Designing a minibinder against an RNA polymerase sigma subunit

The binder covers a mostly helical surface of an RNA polymerase sigma subunit from the Bacteroidota/Chlorobiota group, where aromatic and aliphatic side chains lie among arginines and lysines. It has 67 residues and meets this surface with two helices. Every structure and outcome here is computed, and nothing has been measured.

Target: MTGNIANKNNDPELIQRFKNGDITGFNEIVRKYQQQVYWVIRKIVQDHDEADDITQEVFIKVHSALKDFREESNLFTWLYRIATNYSINHLRKARVRNTVSVELVVEPIESKDKGADEAIDDESRRRYLEEAIETLPAQQRAVFNMRYYDRLPYDEIAEILGRSTGGIKANYFHAVKKIGEYVKGKIEY

Starting binder: EDFLEFIADLIEIFIDYVRERARNSNHGHGSDHPSVLGSEAAIFFLVILFLAADRARREDDDDDDDD

Predicted structure:
């Protein structure tokens, strides 16, 4: 009953208000979800300005598509699907352009020497994880983010990406394994 | 509890992989190459510990938004 103290699911009311022509329903949806959508995108796309642009594109799409949204699934899953697909499409376009902008990728990551350090501190652990995630193919990266960070059930991830649950589990396994191989290479003696 | 569910999820994923591996490697080649399972198990346990530590750190730093 106590849906987490806060009003957690007034989405049907917001959607009804928007469908009835009340723009404040949409504005409240944006306010409620804008940060979550941004971070979904930001975890896939590395650049803040690009993530901000894609977030705007997502809500433009939502504005035009919300009236046809069937409330058989929750609104956040639907938003997550749009955000993820736009991010993956963006990375595909960026891959085509990457041979042109290679030097932009060479950012001097804070390269503190870890050779003599036998223990991993929290800063290094976070950095190695972020680096490993960047090595993942786009779909594996999206699945990892959805499962590890957002704790979505595999069935929901499968619905979002339009794939089988078994395929999602396989993607997650391969992402985790690749992260483990990356981390092992960083702490290998 | 939530930490235990996370660990169980990763273990289940690895077990499913091993089962699918056993099914697909039905070639009867029984050389001394269990190294795929042994080294993958070591890597998977390493990453389980690594991710568990990262998750614990994030939950320690989780600030309260209930203003």
């Amino acid at each position: 009953m106590t849906g987490n103290i806060a009003n957690k699911n007034n989405d049907p009311e917001l959607i009804q208000r928007f469908k009835n022509g009340d723009i404040t329903g949409f504005n409240e949806i944006v306010r409620k979800y804008q940060q979550q959508v941004y971070w979904v995108i930001r975890k896939i796309v590395q650049d803040h300005d690009e993530a901000d642009d894609i977030t705007q594109e997502v809500f433009i799409k939502v504005h035009s598509a919300l009236k046809d949204f069937r409330e058989e699934s929750n609104l956040f899953t639907w938003l997550y699907r749009i955000a993820t697909n736009y991010s993956i499409n963006h990375l595909r376009k960026a891959r085509v352009r990457n041979t042109v902008s290679v030097e932009l990728v060479v950012e001097p990551i804070e390269s503190k020497d870890k050779g003599a350090d036998e223990a991993i501190d929290d800063e290094s652990r976070r950095r190695y994880l972020e680096e490993a995630i960047e090595t993942l193919p786009a779909q594996q990266r999206a699945v990892f983010n959805m499962r590890y960070y957002d704790r979505l059930p595999y069935d929901e991830i499968a619905e979002i990406l339009g794939r089988s649950t078994g395929g999602i589990k396989a993607n997650y396994f391969h992402a985790v394994k690749k992260i483990g191989e990356y981390v092992k290479g960083k702490i290998e003696y | 509890e939530d930490f235990l569910e996370f660990i169980a999820d990763l273990i289940e994923i690895f077990i499913d992989y091993v089962r699918e591996r056993a099914r697909n490697s039905n070639h009867g080649h029984g050389s001394d190459h269990p190294s795929v399972l042994g080294s993958e198990a070591a890597i998977f346990f390493l990453v389980i510990l690594f991710l568990a530590a990262d998750r614990a750190r994030r939950e320690d730093d989780d600030d309260d938004d209930d203003d």

Each candidate mutates the best design so far and is compared with it. Mutated residues belong to the binder, and the partners they touch belong to the target.

Problem. F45A/L49P changes two second-helix residues, neither in regular contact with the target. In which direction does it push predicted binding?

Solution. Upward, and both mutations are kept. Neither new residue engages the target, but binder Phe44 gains Lys177 and binder Arg57 leaves the like-charged Arg126. Proline disrupts helices, so an indirect change of shape may be responsible.

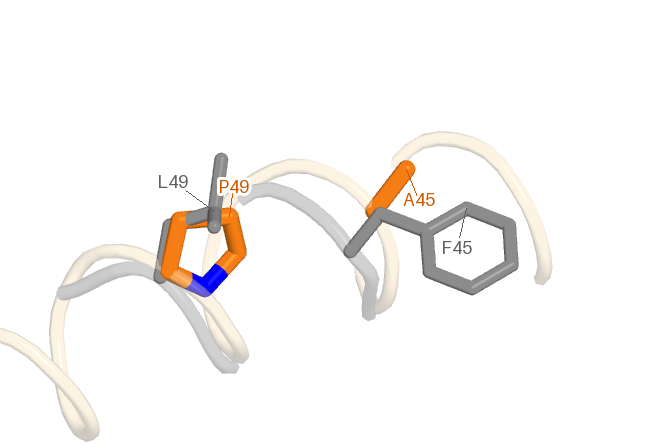
F45A/L49P, with no target residue near enough to draw; close-ups show old side chains gray, new ones orange and target residues blue. These views use one predicted model apiece and draw its polar contacts as dashes; only those that persist from model to model count as bonds in the text.

Problem. In the second helix, Gly38 has no lasting partner and Arg57 forms a salt bridge with Asp122. Is G38R/R57K predicted to strengthen or weaken binding?

Solution. It is predicted to strengthen it greatly, and both mutations carry forward. Lys57 keeps the bridge, while Arg38 finds no partner. The binder resettles, bringing its Phe14 against Phe173, Tyr17 against His174 and Phe50 against Ile120. This broader fit may explain the gain, though neither mutation can be credited alone.

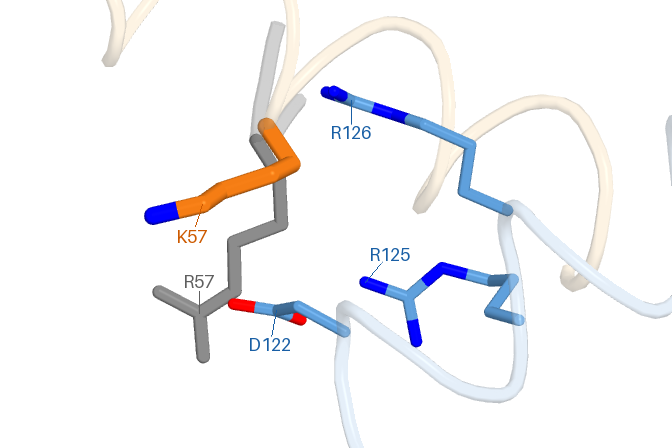
R57K with target Asp122, Arg125 and Arg126.

Problem. Ile11 and Ala22, in the first helix, make no consistent target contact. How does predicted binding shift, if at all, with I11T/A22L?

Solution. It shifts downward. Thr11 reaches Thr84 and Leu22 reaches Asn74, but the binder moves and its Asp54 leaves Arg125. The new contacts do not clearly explain the loss.

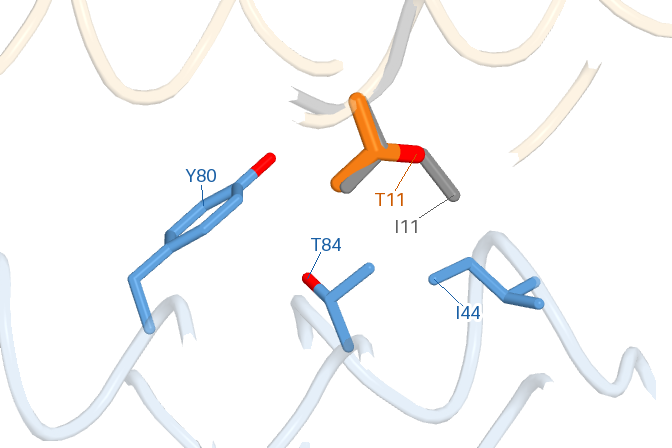
I11T with target Ile44, Tyr80 and Thr84.

Problem. First-helix Asp9 pairs with Arg147 and hydrogen-bonds to Tyr154; second-helix Phe50 rests among Ile120, Arg125, Leu129 and Val183. With D9M/F50M swapped in, is the binder expected to hold on differently?

Solution. Yes, its predicted hold is far weaker, with no reliable placement on the target. Methionine offers neither aspartate's charge nor phenylalanine's broad ring, and either loss could matter.

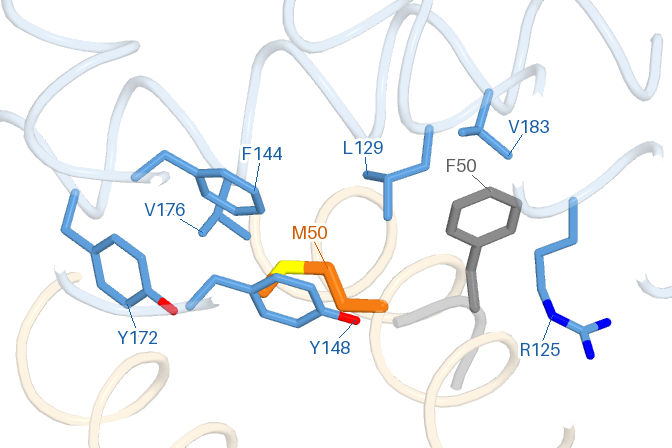
F50M laid onto the earlier pose, with target Arg125, Leu129 and Val183.

Problem. First-helix Leu10 lies against Tyr172 and Val176; Asp54 touches Arg125 and Leu129 and hydrogen-bonds to Tyr148. Is L10I/D54V predicted to be stronger, weaker or unchanged?

Solution. Much weaker. Both residues keep their packing partners in an altered pose, but valine cannot form the hydrogen bond. That is a plausible cost, as is placing two beta-branched residues in helices.

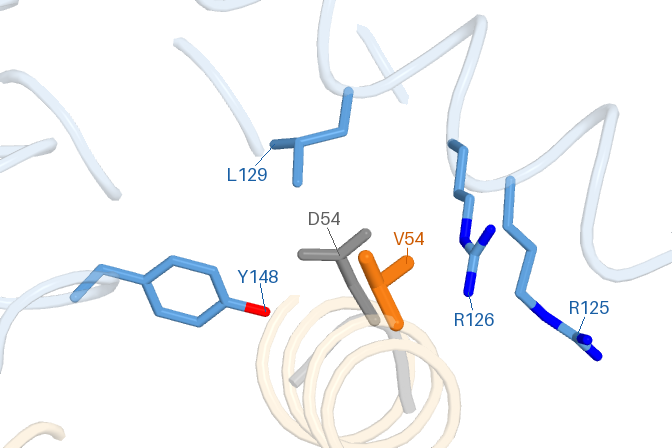
D54V with target Arg125, Leu129 and Tyr148.

Problem. D9L/I13V changes the aspartate beside Arg147 and Tyr154, and a first-helix isoleucine nestled among Tyr154, Lys169, Tyr172 and Phe173. Does it help or hurt predicted binding?

Solution. It hurts badly, leaving no dependable model of the complex. Both candidates lacking Asp9 fare this way, suggesting that its salt bridge and hydrogen bond anchor the helix.

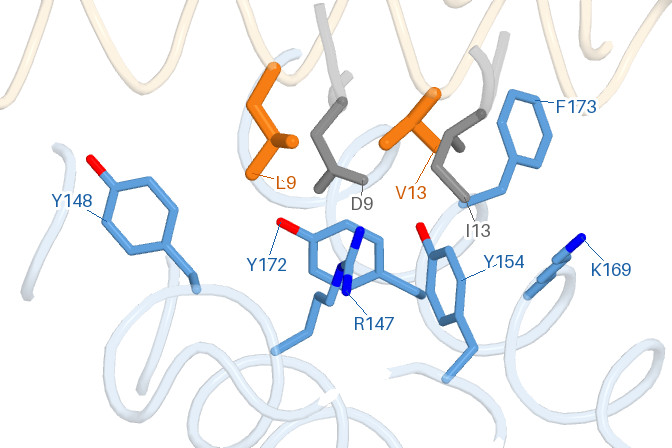
D9L/I13V with target Arg147, Tyr154, Tyr172 and Phe173.

Problem. I13M/E40R changes that same isoleucine and second-helix Glu40, which touches Phe173 and pairs with Lys177. Which way does predicted binding move?

Solution. Steeply downward, and the binder's position becomes uncertain. Arginine would put positive charge beside Lys177, and the longer methionine may fit poorly among the aromatic rings.

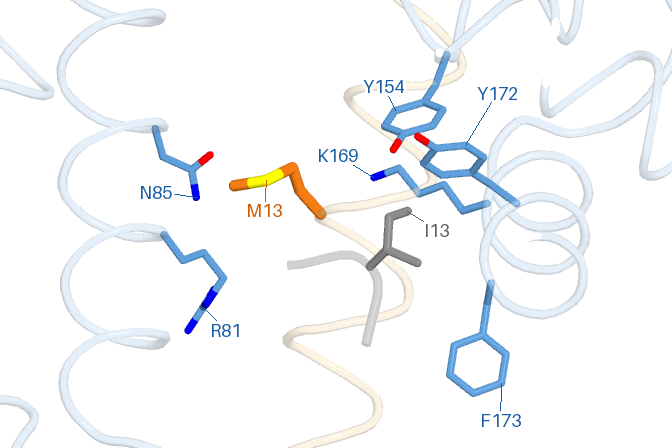
I13M laid onto the earlier pose, with target Tyr154, Tyr172 and Phe173.

Problem. Leu10 contacts Tyr172 and Val176; second-helix Arg55 lies against the like-charged Arg151 and hydrogen-bonds to the Tyr148 backbone. Should L10Y/R55Y strengthen or weaken predicted binding?

Solution. It is predicted to weaken it severely, with no trustworthy pose. Tyrosine may crowd position 10, and at 55 it may be unable to reproduce arginine's hydrogen bond.

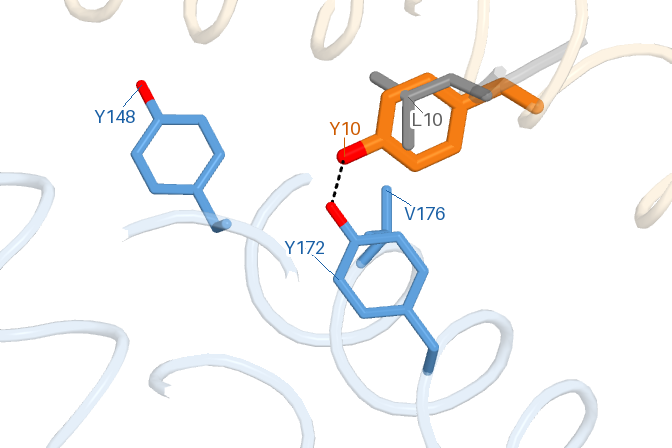
L10Y with target Tyr148, Tyr172 and Val176.

Problem. First-helix Glu5 only grazes Lys43, while Arg55 sits by Arg151 and bonds to the Tyr148 backbone. How does E5M/R55E shift predicted binding?

Solution. Far downward, without a well-defined complex. Glutamate might seem a good match for Arg151, but it cannot donate a hydrogen bond to a backbone carbonyl. That may matter more here, although E5M could contribute.

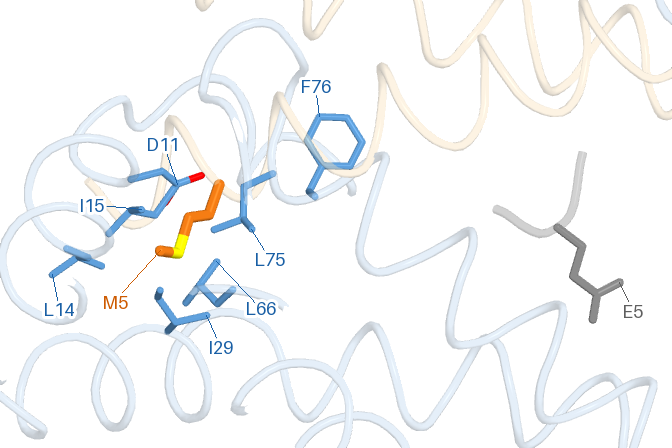
E5M laid onto the earlier pose, with target Leu14, Ile15 and Phe76.

Problem. First-helix Tyr17 lies against Phe173 and His174, and Glu40 bridges to Lys177. Does Y17L/E40I change the predicted hold?

Solution. Yes, it loosens greatly. The binder repositions, and both new residues retain only Phe173. Losing the salt bridge and the ring's reach to His174 probably outweighs the added hydrophobic character.

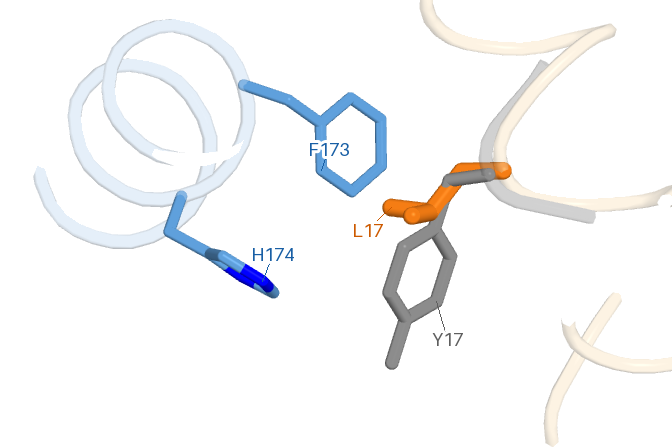
Y17L with target Phe173 and His174.

Problem. First-helix Phe6 rests against Tyr148, and Ile13 meets Tyr154, Lys169, Tyr172 and Phe173. Does F6L/I13V belong under stronger, weaker or unchanged predicted binding?

Solution. Stronger, and this becomes the best design so far. Leu6 keeps Tyr148, and Val13 keeps the aromatic partners but releases Lys169. The smaller pair may seat the helix better, as binder Tyr17 now hydrogen-bonds to His174. Valine's acceptability here also points to D9L as the problem in D9L/I13V.

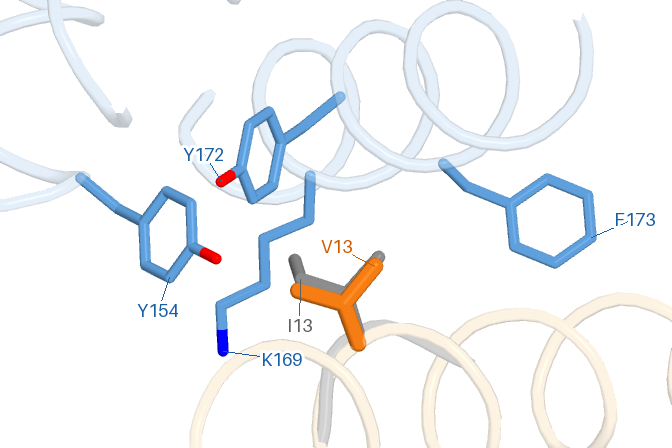
I13V with target Tyr154, Lys169, Tyr172 and Phe173.

Problem. Ala22 has no regular partner, while Glu40 touches Phe173 and pairs with Lys177. Does A22L/E40N help or hurt predicted binding?

Solution. It hurts greatly. Leu22 finds no partner and Asn40 only brushes the old ones, while binder Tyr17 loses Ala170 and its hydrogen bond to His174. Positive, nonpolar and neutral polar replacements of Glu40 all accompany large losses, implicating its negative charge.

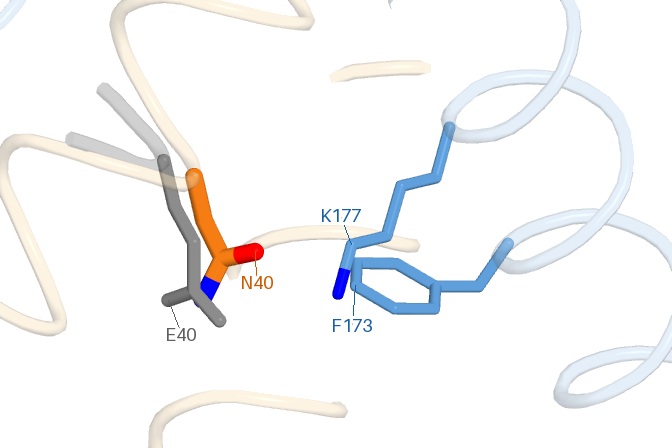
E40N with target Phe173 and Lys177.

Problem. Ile11 lacks a consistent partner, and second-helix Leu46 touches Val183 and Lys184. In which direction does I11T/L46F push predicted binding?

Solution. Nowhere; it stays about level, and the pair is not kept. Thr11 meets Tyr80 and Thr84, and Phe46 adds Ile187, so extra contacts need not bring a gain. I11T appears tolerable, casting suspicion on A22L in their earlier pairing.

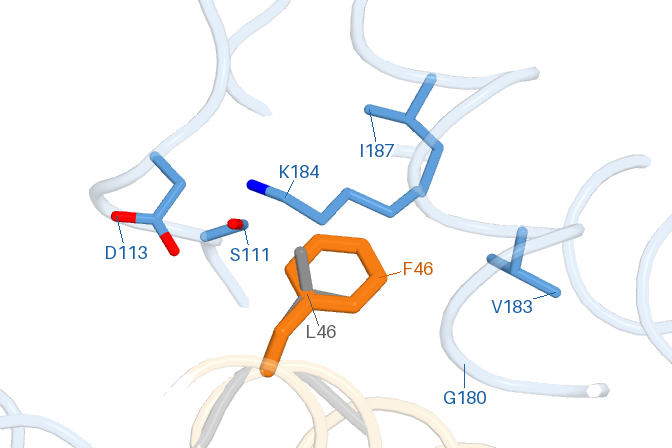
L46F with target Val183, Lys184 and Ile187.

Problem. First-helix Ile15 lightly touches Ile44 and Leu91; second-helix Arg58 lies against Tyr149, near the like-charged Arg126. Is I15T/R58Y predicted to strengthen or weaken binding?

Solution. It is predicted to weaken it. Thr15 loses its partners and Tyr58 hardly reaches Tyr149. As the binder moves, its Val47 leaves Gly180, Phe50 leaves Leu129 and Leu51 leaves Phe144, which probably costs more than removing the repulsion saves.

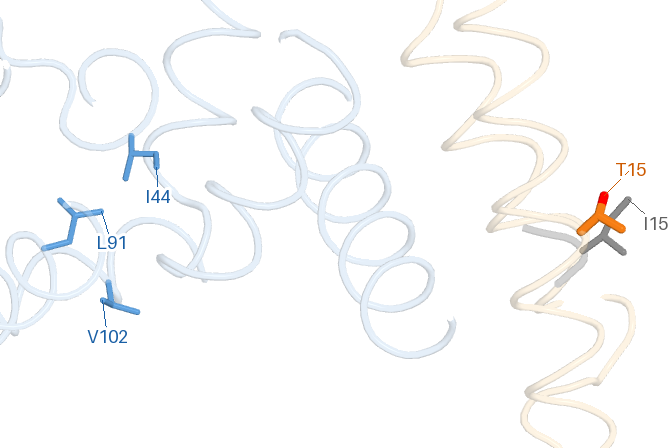
I15T with target Ile44, Leu91 and Val102.

Problem. Leu10 still sits against Tyr172 and Val176, and Arg55 still bonds to the Tyr148 backbone. What shift is expected from L10Y/R55F?

Solution. A large one downward, with no credible placement. Crowding at 10 and a missing hydrogen bond at 55 are both plausible, and these pairings cannot separate them.

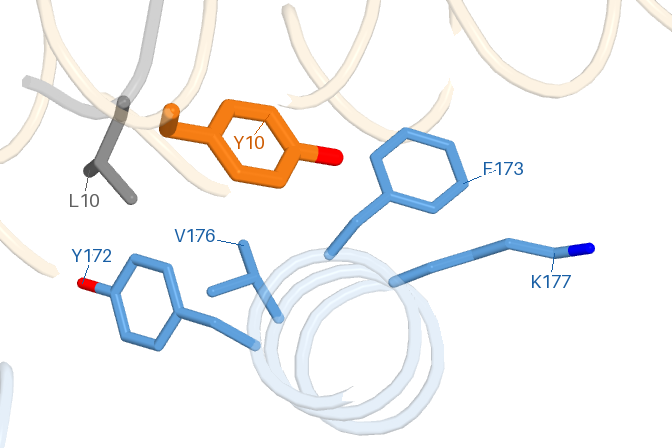
L10Y with target Tyr172, Phe173 and Val176.

Problem. Loop residue His33 makes no lasting contact; second-helix Phe44 touches Phe173, Val176 and Lys177. Does swapping in H33T/F44M alter the predicted hold?

Solution. Not really, and neither mutation is kept. Thr33 stays free, while Met44 retains Phe173 and Val176, suggesting that hydrophobic bulk suffices there. Binder Tyr17 loses its hydrogen bond to His174, so that bond seems dispensable.

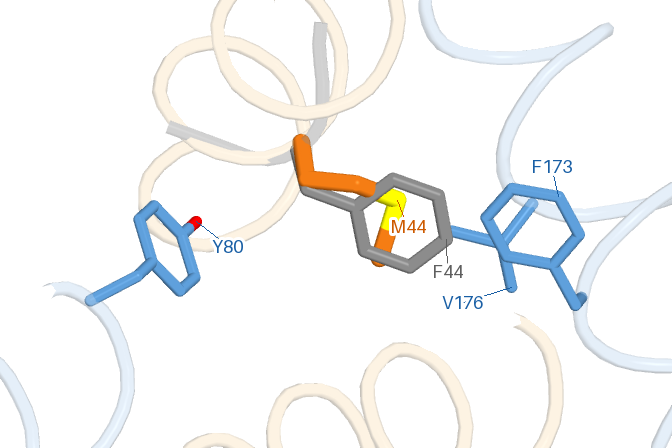
F44M with target Tyr80, Phe173 and Val176.

Problem. First-helix Ile7 skims Tyr80, and Phe50 contacts Ile120, Arg125, Leu129 and Val183. Sort I7M/F50M as stronger, weaker or unchanged in predicted binding.

Solution. Weaker. Met7 has no regular partner, Met50 loses Ile120 and Leu129, and binder Asp54 loses its hydrogen bond to Tyr148. Both F50M candidates decline, suggesting that the ring fills this site better.

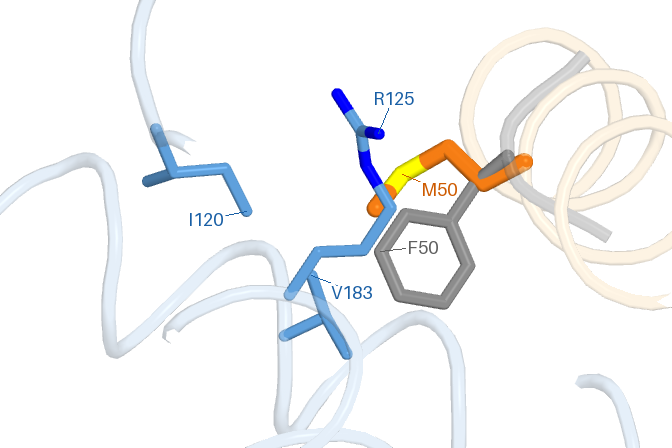
F50M with target Ile120, Arg125 and Val183.

The best design overall carries F6L/I13V/G38R/F45A/L49P/R57K. It is predicted to bind far better than the start, with a confidently modelled interface.

Final binder: EDFLELIADLIEVFIDYVRERARNSNHGHGSDHPSVLRSEAAIFALVIPFLAADRAKREDDDDDDDD

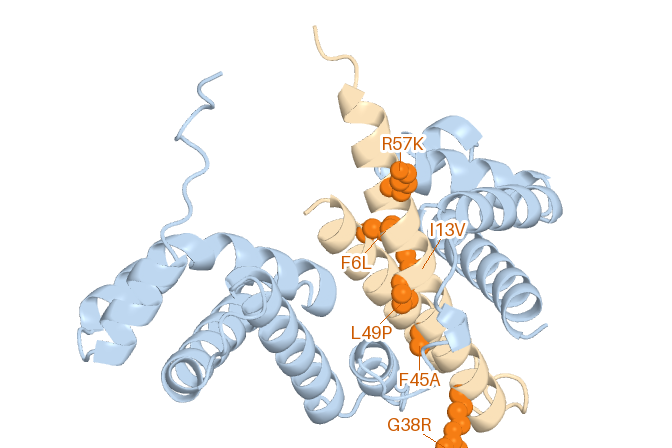
The final complex, with the target pale blue, the binder pale orange and side chains that differ from the start as orange spheres.

Because mutations come in pairs, preferences at single positions remain inferences. The predictions favor compact aliphatic residues at binder positions 6, 10 and 13, against the target's Tyr148, Tyr154, Tyr172 and Phe173. They favor tyrosine at 17 beside His174, phenylalanine at 50 by Ile120 and Leu129, and sizeable hydrophobic residues at 44 and 46. Binder Val47 and Leu51, never varied, complete this nonpolar core.

Around it, the predictions favor binder Asp9 for target Arg147 and Tyr154, Glu40 for Lys177, Asp54 and Arg55 for hydrogen bonds to Tyr148, and Lys57 for Asp122. They argue against trading these polar partners for nonpolar ones, placing tyrosine at 10 or leucine at 22, and removing an arginine merely because a target arginine lies nearby.